Designing a nanobody against a tetratricopeptide repeat protein

A helical surface that mixes leucines and aromatic rings with acidic side chains poses a double problem. A binder must cover the nonpolar groups closely, yet leave no buried polar group without a partner. The target here was a tetratricopeptide repeat family protein from a hydrothermal vent metagenome, possibly a single domain of it, and the binder was a 114-residue nanobody. All structures and binding effects were computed by a model, and none was measured.

Target sequence: MMRAADGGHSAAQNNIGLSYLHGLGTEKDDKKAFEWFDKSANQGFSYAQSELGMLYYDGKGIDKDIKLAKNWWLTAAMQEDEYAQFNLASLMLEQDDIKQAYYWFNRAMQNKHPDAEAALKLLKENYVE

Starting nanobody: QVQLVETGGGLVQPGGSLRLSCTASGFIFGINIATWYRQAPGKQRELVAVIIILAGKTNYTDSVRGRFTISRDNTKNMVYLQMNSLKPEDTAVYYCNVSNSDSWGQGTQVTVSS

Predicted structure:
């Protein structure tokens, strides 16, 4: 329930953020999505940290900030969140840090991210270390 | 649930160009890959091109490399396949797909014939 989220239950806060982000049972509201993800992420909930990283990366509900996106994705990735690991790896590849991209795509694959194997194949075919 | 719509196919002469579009409704492009496949009559569906959406990195099957370009428009949730220097062997129904899709769209027919 929404009251559990107000009481600090991080998974409930994350679900409220998703509802505002996608307009599920409410009007879409990127700023409210950001606020709820921010509450959940600051309690250590890795899925919310991953979502917060994406919002900073896209400038959705908050001004774009690649450094904060990276920091939130790293925080979630250190908790073995495969989606954050995949996104962090993708950012590293975008920034031409091929070694870190390999590292984090491998971690995402070990944690069963559905796209990690395809990403590693693409990286191996285009880059040799 | 993802809804996939492919457009832009048609009849074209050898050496011509076409631009295919893939619209993915109900899908957020941030953490996924997108692909184009094609299926010629009597053949299995084959991979043509792939893009890692966030990184913008691409790859292609050898028969289209240098002639086809996959790209994205994150603001419109669209993926494109620019096909140049078309050959009769490129004749097929072309399909897009995104990660976690269990179904295929209707595809778009590309016919290369003089």
């Amino acid at each position: 329930m929404m009251r559990a989220a107000d009481g600090g239950h991080s998974a409930a806060q994350n679900n409220i953020g998703l509802s505002y982000l996608h307009g599920l049972g409410t009007e879409k509201d990127d700023k409210k999505a950001f606020e709820w993800f921010d509450k959940s992420a600051n309690q250590g909930f890795s899925y919310a940290q991953s979502e917060l990283g994406m919002l900073y990366y896209d400038g959705k509900g908050i001004d774009k900030d690649i450094k904060l996106a990276k920091n939130w994705w790293l925080t979630a990735a250190m908790q073995e969140d495969e989606y954050a690991q995949f996104n962090l790896a993708s950012l590293m590849l975008e920034q031409d840090d091929i070694k870190q991209a390999y590292y984090w795509f491998n971690r995402a694959m070990q944690n069963k991210h559905p796209d990690a194997e395809a990403a590693l194949k693409l990286l191996k075919e285009n880059y040799v270390e | 649930q993802v809804q996939l719509v492919e457009t832009g196919g048609g009849l074209v002469q050898p050496g011509g160009s076409l631009r295919l579009s893939c619209t993915a409704s109900g899908f957020i492009f941030g953490i996924n890959i997108a692909t184009w496949y094609r299926q010629a009559p009597g053949k299995q569906r084959e991979l043509v091109a792939v893009i890692i959406i966030l990184a913008g990195k691409t790859n292609y099957t050898d028969s289209v490399r240098g002639r086809f370009t996959i790209s994205r428009d994150n603001t419109k949730n669209m993926v494109y396949l620019q096909m140049n220097s078309l050959k009769p062997e490129d004749t097929a129904v072309y399909y897009c797909n995104v990660s976690n899709s269990d179904s295929w769209g209707q595809g778009t027919q590309v016919t290369v014939s003089s």

Residues are numbered sequentially along each chain, without an antibody numbering scheme. Substitutions always refer to the binder, whose three recognition loops are CDR1, CDR2 and CDR3.

Trial 1. F27->Y + G30->F + K57->R changed CDR1 and CDR2 of the starting design. The model could not place that design reliably, so the old residues had no assignable contacts. The set greatly improved predicted binding and became the running best. Y27 lay against target H22 and L24, and F30 against target Y83. R57 formed a salt bridge with target D96, rested on L93, and hydrogen-bonded to Y127 and the backbone of L93 and E94. Arginine's guanidinium group can serve several acceptors at once, which plausibly helped, but no substitution could be credited alone.

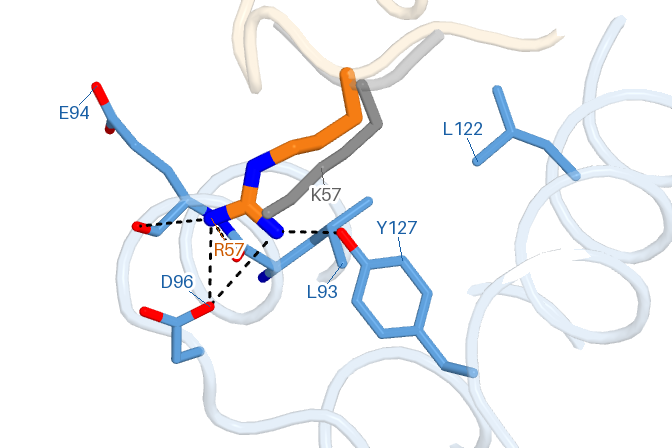
K57->R near target L93, E94, D96, L122 and Y127, with the old side chain gray, the new one orange and target residues blue. Only one of the repeated predictions is pictured each time, with dashes for its possible hydrogen bonds; only those that persist from model to model count as bonds in the text.

Trial 2. F30->H replaced the CDR1 ring that lay against target Y83. The predicted effect on binding was favorable, and the substitution was carried forward. H30 kept the Y83 contact and added a hydrogen bond to target E51. Histidine probably suited this spot because it offers both a flat ring and a donor for the nearby carboxylate.

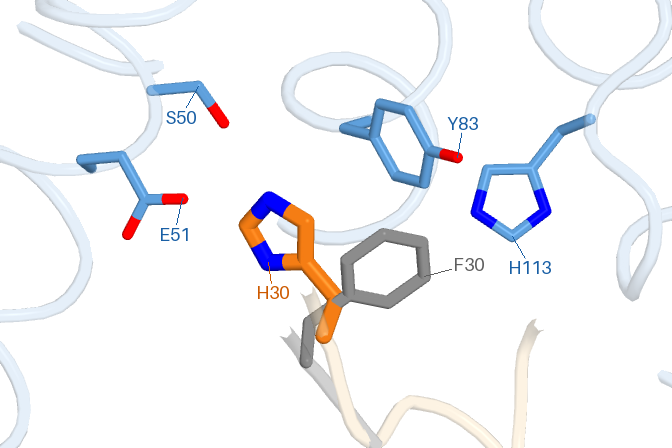
F30->H with target S50, E51, Y83 and H113.

Trial 3. S99->N altered a CDR3 serine that hydrogen-bonded to target D115. With this substitution, predicted binding improved, and the variant became the running best. N99 only grazed D115, but binder N32 now hydrogen-bonded to it, while the backbone of binder I28 lost its bond to target H22. The benefit may have been indirect, since this exchange of bonds did not clearly explain it.

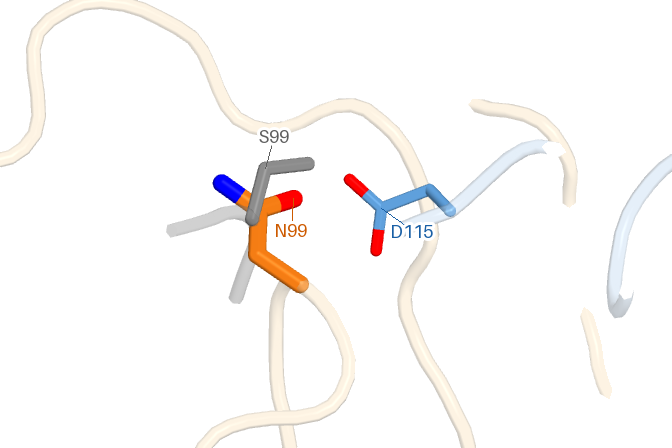
S99->N with target D115.

Trial 4. I33->F + L54->F + N99->R touched all three loops. I33 had sat against target F86, D115, A118 and A119, and N99 at the edge of D115. L54 had nestled among target Y57, W73, S90 and L91, with its backbone hydrogen-bonded to Y57. The complex was predicted to be much looser than with the running best, and no reliable binding arrangement emerged. Larger side chains may have crowded the interface, though the individual effects could not be separated.

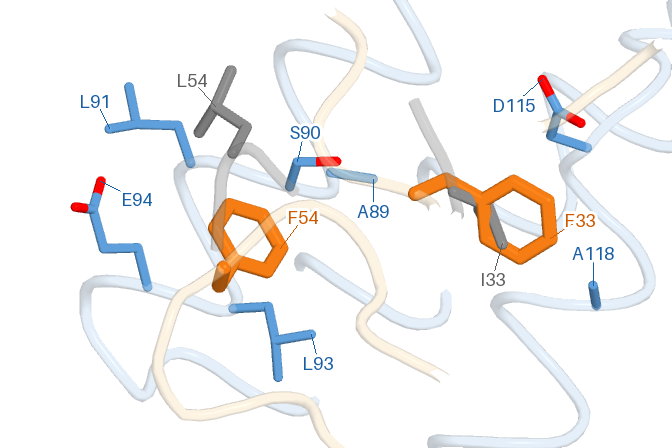
L54->F and I33->F, with the variant laid onto the earlier pose, near target A89, S90, L91, L93, E94, D115 and A118.

Trial 5. N32->S + L54->V + N59->Y shortened L54 in its pocket and replaced two asparagines. N32 had touched target F86 and hydrogen-bonded to D115, while N59, in CDR2, had touched target L122 and hydrogen-bonded to E125 and N126. Predicted recognition of the target was far poorer, and the set was dropped. V54 kept the leucine's partners and added target M54, but S32 and Y59 made none of the asparagines' hydrogen bonds. Binder I33 also lost F86, A118 and A119, although binder I52 gained F86. The missing polar bonds were a plausible cause, but not an isolated one.

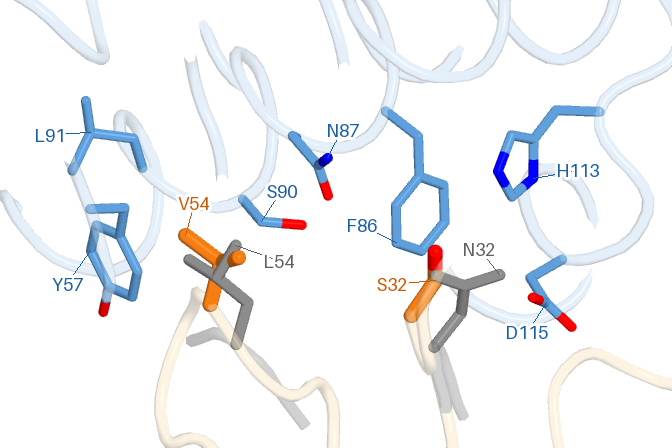
L54->V and N32->S with target Y57, F86, N87, S90, L91, H113 and D115.

Trial 6. L54->N + A55->T + T58->A rewrote part of CDR2. Besides the pocket leucine, it replaced A55, which rested on target L93 and E94, and T58, which lightly brushed target L122 and N126. The running best remained the better predicted binder by a wide margin. The variant docked differently, with N54 against target Y83 and neither T55 nor A58 in lasting contact. A polar amide may have suited the leucine's pocket poorly, but the other substitutions could also have displaced the loop.

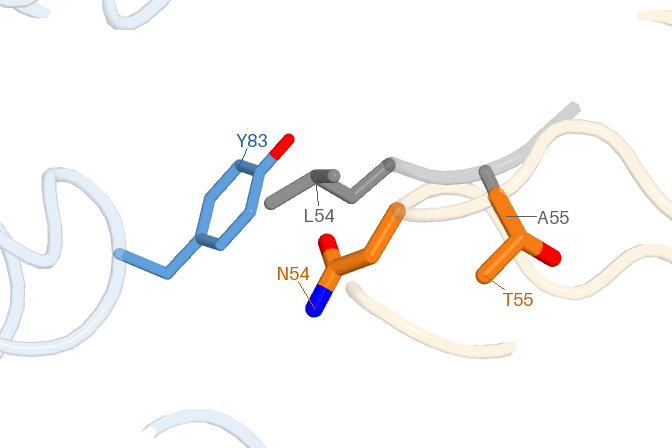
L54->N and A55->T near target Y83, with the old binder laid onto the new pose.

Trial 7. L54->G removed only the side chain held among target Y57, W73, S90 and L91. This severely impaired predicted binding, and the substitution was not kept. The model no longer settled on a position for the nanobody. Glycine leaves a cavity and makes a loop more flexible, so the result suggested that the leucine anchored CDR2.

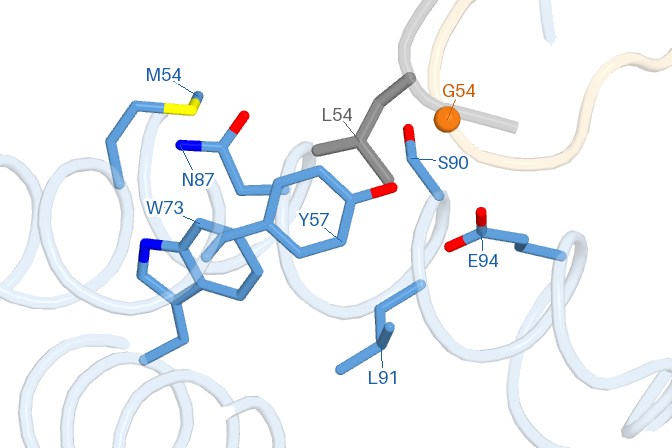
L54->G, with the variant laid onto the earlier pose, among target M54, Y57, W73, N87, S90, L91 and E94.

Trial 8. N100->D put a negative charge on a CDR3 residue that only skimmed target P114 and D115. The predicted effect was strongly unfavorable, so N100 stayed. The binder shifted, and D100 formed salt bridges with target K28 and K60, while binder Y27 lost target L24 and binder I52 lost target F105. Repulsion from D115 may have driven the move. New salt bridges need not help when they come at the expense of the existing fit.

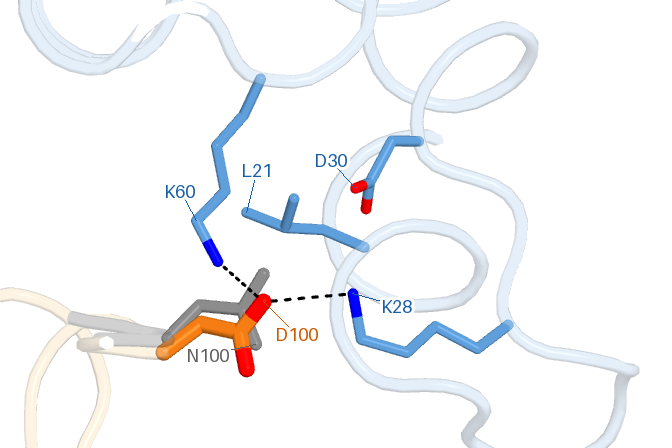
N100->D near target L21, K28, D30 and K60, with the old binder laid onto the new pose.

Trial 9. T58->P replaced the CDR2 threonine at the fringe of target L122 and N126. With proline there, predicted binding weakened sharply, and the running best stood. The variant could not be placed with confidence. Such slight contacts did not explain the loss. Proline restricts the backbone and lacks an amide hydrogen, so it may have distorted the segment carrying binder R57 and N59.

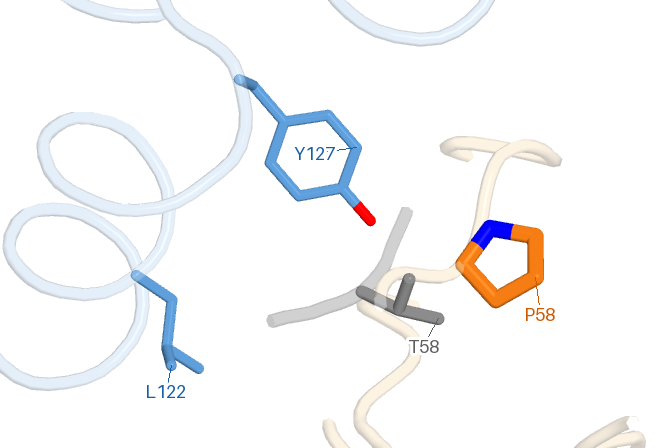
T58->P with target L122 and Y127.

Trial 10. L54->R introduced a long, charged side chain where leucine met target Y57, W73, S90 and L91. The modelled complex was likely much looser than with the running best, and leucine was retained. R54 kept the backbone bond to Y57, touched target M54 and hydrogen-bonded to target N87, but gave up W73, S90 and L91. Binder A55 also lost target E94. The new hydrogen bond apparently could not replace a close nonpolar fit.

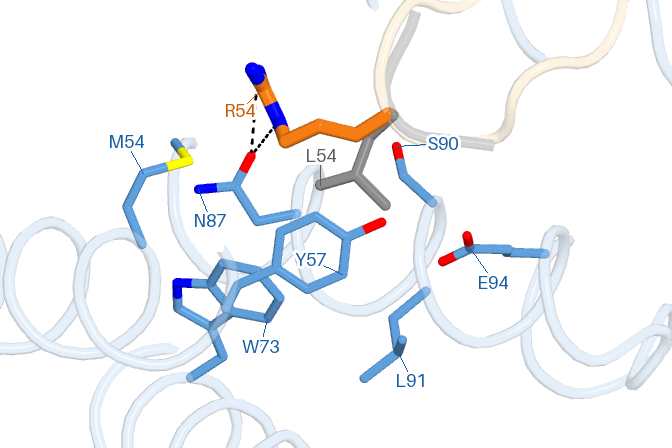
L54->R among target M54, Y57, W73, N87, S90, L91 and E94.

Trial 11. T58->L exchanged the threonine that brushed target L122 and N126 for a larger, nonpolar residue. Predicted recognition was much poorer, and the substitution was discarded. Again no dependable docking emerged. Because leucine fared as badly as proline, backbone restriction could not be the whole explanation at this position. Threonine's small, branched, polar side chain may have supported the shape of CDR2.

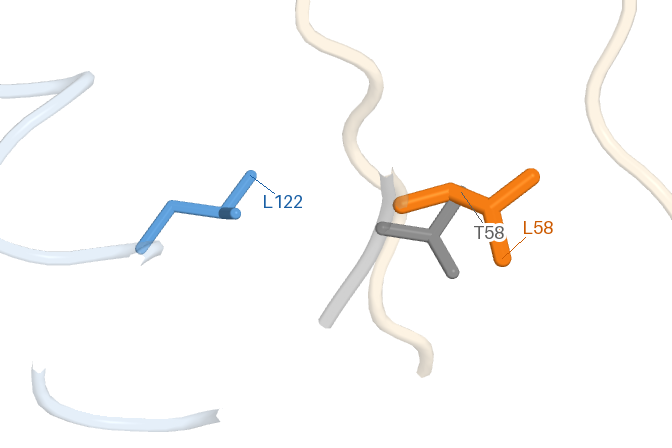
T58->L with target L122.

Trial 12. A55->G removed the methyl group resting on target L93 and E94. The running best was predicted to remain the better binder, though the loss was less severe than in the preceding trials. G55 made only glancing contact with target Y57 and E94, and binder R57 lost its bond to the E94 backbone. Extra contacts by binder H30 and L54 did not compensate. Alanine probably both filled a small space and steadied the loop.

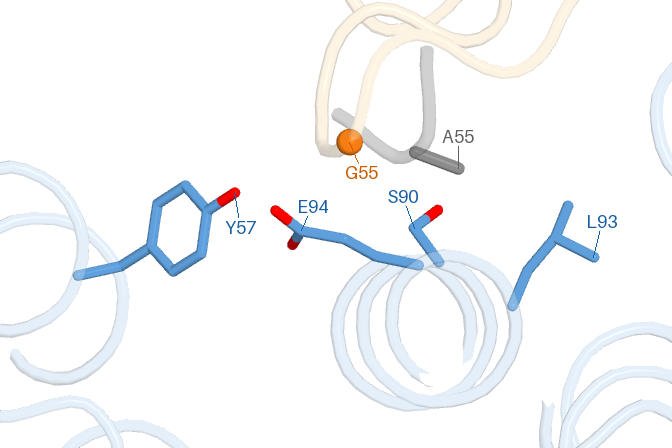
A55->G with target Y57, S90, L93 and E94.

Trial 13. F29->N replaced a CDR1 ring lying against target L18 and H22. Predicted binding hardly moved, so the running best kept F29. N29 hydrogen-bonded to target H22 and E51. These polar bonds seemingly made up for the lost nonpolar contact without exceeding it.

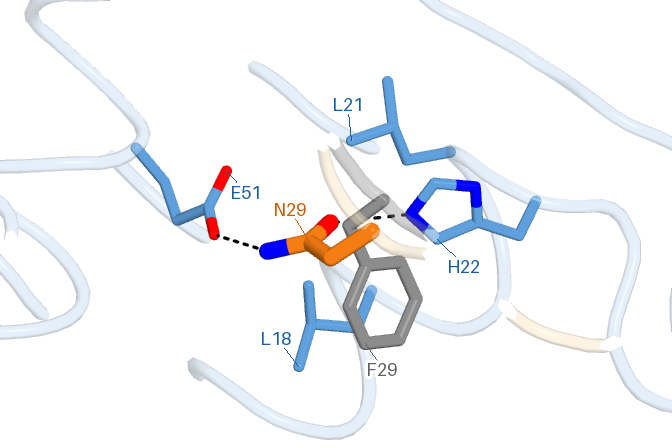
F29->N with target L18, L21, H22 and E51.

Trial 14. I33->L moved the branch point of the CDR1 side chain touching target F86, D115, A118 and A119. The predicted effect was favorable, and the variant became the running best. L33 touched only D115 and A118, and the backbone of binder I28 regained its hydrogen bond to target H22. Meanwhile binder Y27 left target L24, and binder N32 lost its hold on D115. Leucine may have let CDR1 settle more comfortably, but the contacts alone did not explain the gain.

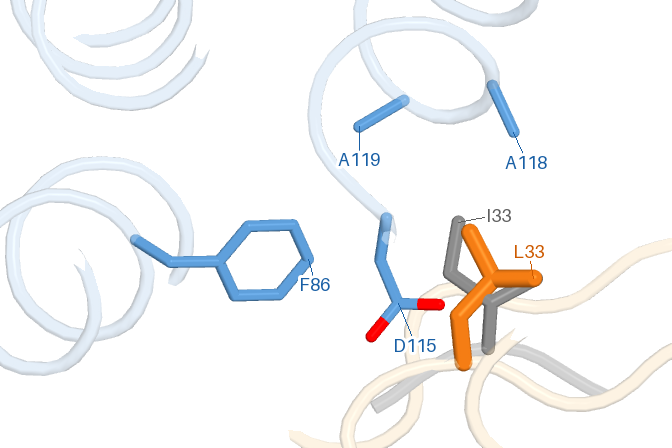
I33->L with target F86, D115, A118 and A119.

Trial 15. I28->P + F29->L + A55->F changed CDR1 and CDR2. I28 had lain against target H22 and L24, with its backbone bonded to H22. F29 had by now only grazed H22, and A55 had rested on target L93 and E94. With this set, predicted binding weakened greatly, and none of it was kept. The model found no trustworthy arrangement. Proline may have disturbed the CDR1 backbone, or phenylalanine may have overfilled the alanine's space, but neither was tested alone.

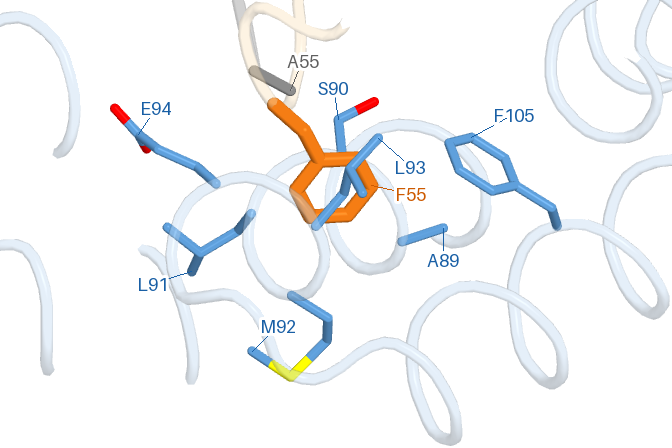
A55->F, with the variant laid onto the earlier pose, near target A89, S90, L91, M92, L93, E94 and F105.

Trial 16. Y27->R replaced a CDR1 tyrosine that no longer touched the target consistently. The complex was predicted to be about as tight as with the running best, which was retained. R27 likewise found no lasting partner. Binder F29 gained contact with target H22 as the I28 backbone lost its bond there. Position 27 probably tolerated the change because it contributed little directly.

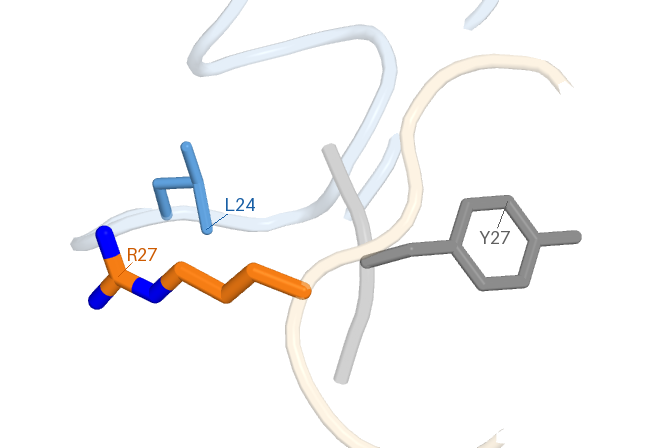
Y27->R with target L24.

The best design overall came from trial 14 and carried F27->Y + G30->H + I33->L + K57->R + S99->N. Its interface was modelled with confidence, and its predicted binding was far better than that of the start.

Final nanobody: QVQLVETGGGLVQPGGSLRLSCTASGYIFHINLATWYRQAPGKQRELVAVIIILAGRTNYTDSVRGRFTISRDNTKNMVYLQMNSLKPEDTAVYYCNVNNSDSWGQGTQVTVSS

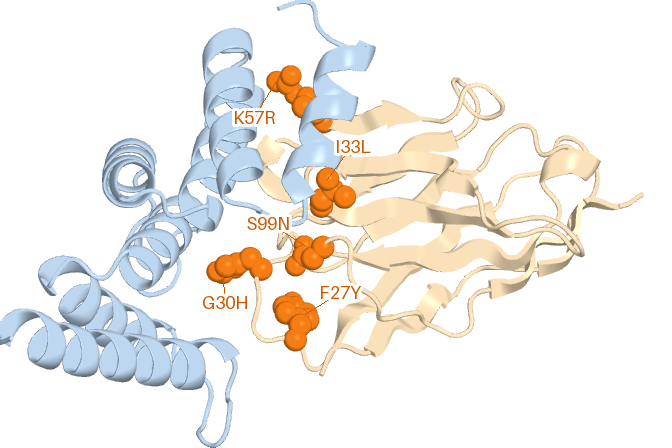
The whole final complex, with the target pale blue, the binder pale orange and the side chains that differ from the start as orange spheres.

For this target, the predictions favored an interface centered on CDR2. Binder position 54 wanted leucine against target Y57, W73, S90 and L91, and position 55 a small alanine against L93 and E94. Binder I52 covered target F105, A119 and L122. Around this core, R57 paired with target D96, Y127 and nearby backbone, and N59 bonded to target E125 and N126. Threonine was preferred at 58 despite its slight contact.

In CDR1, the predictions favored histidine at 30 as a partner for target E51, and leucine at 33 against target D115 and A118. Binder I28 met target H22 and L24, and N32 met target F86, while positions 27 and 29 each tolerated a change of chemistry. In CDR3, neutral asparagines were favored at 99 and 100, the latter bonding to the target at P114 and D115. Framework K76 added a salt bridge to target D58.

The predictions argued against emptying or charging position 54, glycine at 55, proline or leucine at 58, and an acid at 100 beside target D115. They favored small adjustments in CDR1 and CDR3 that left the fit of CDR2 intact.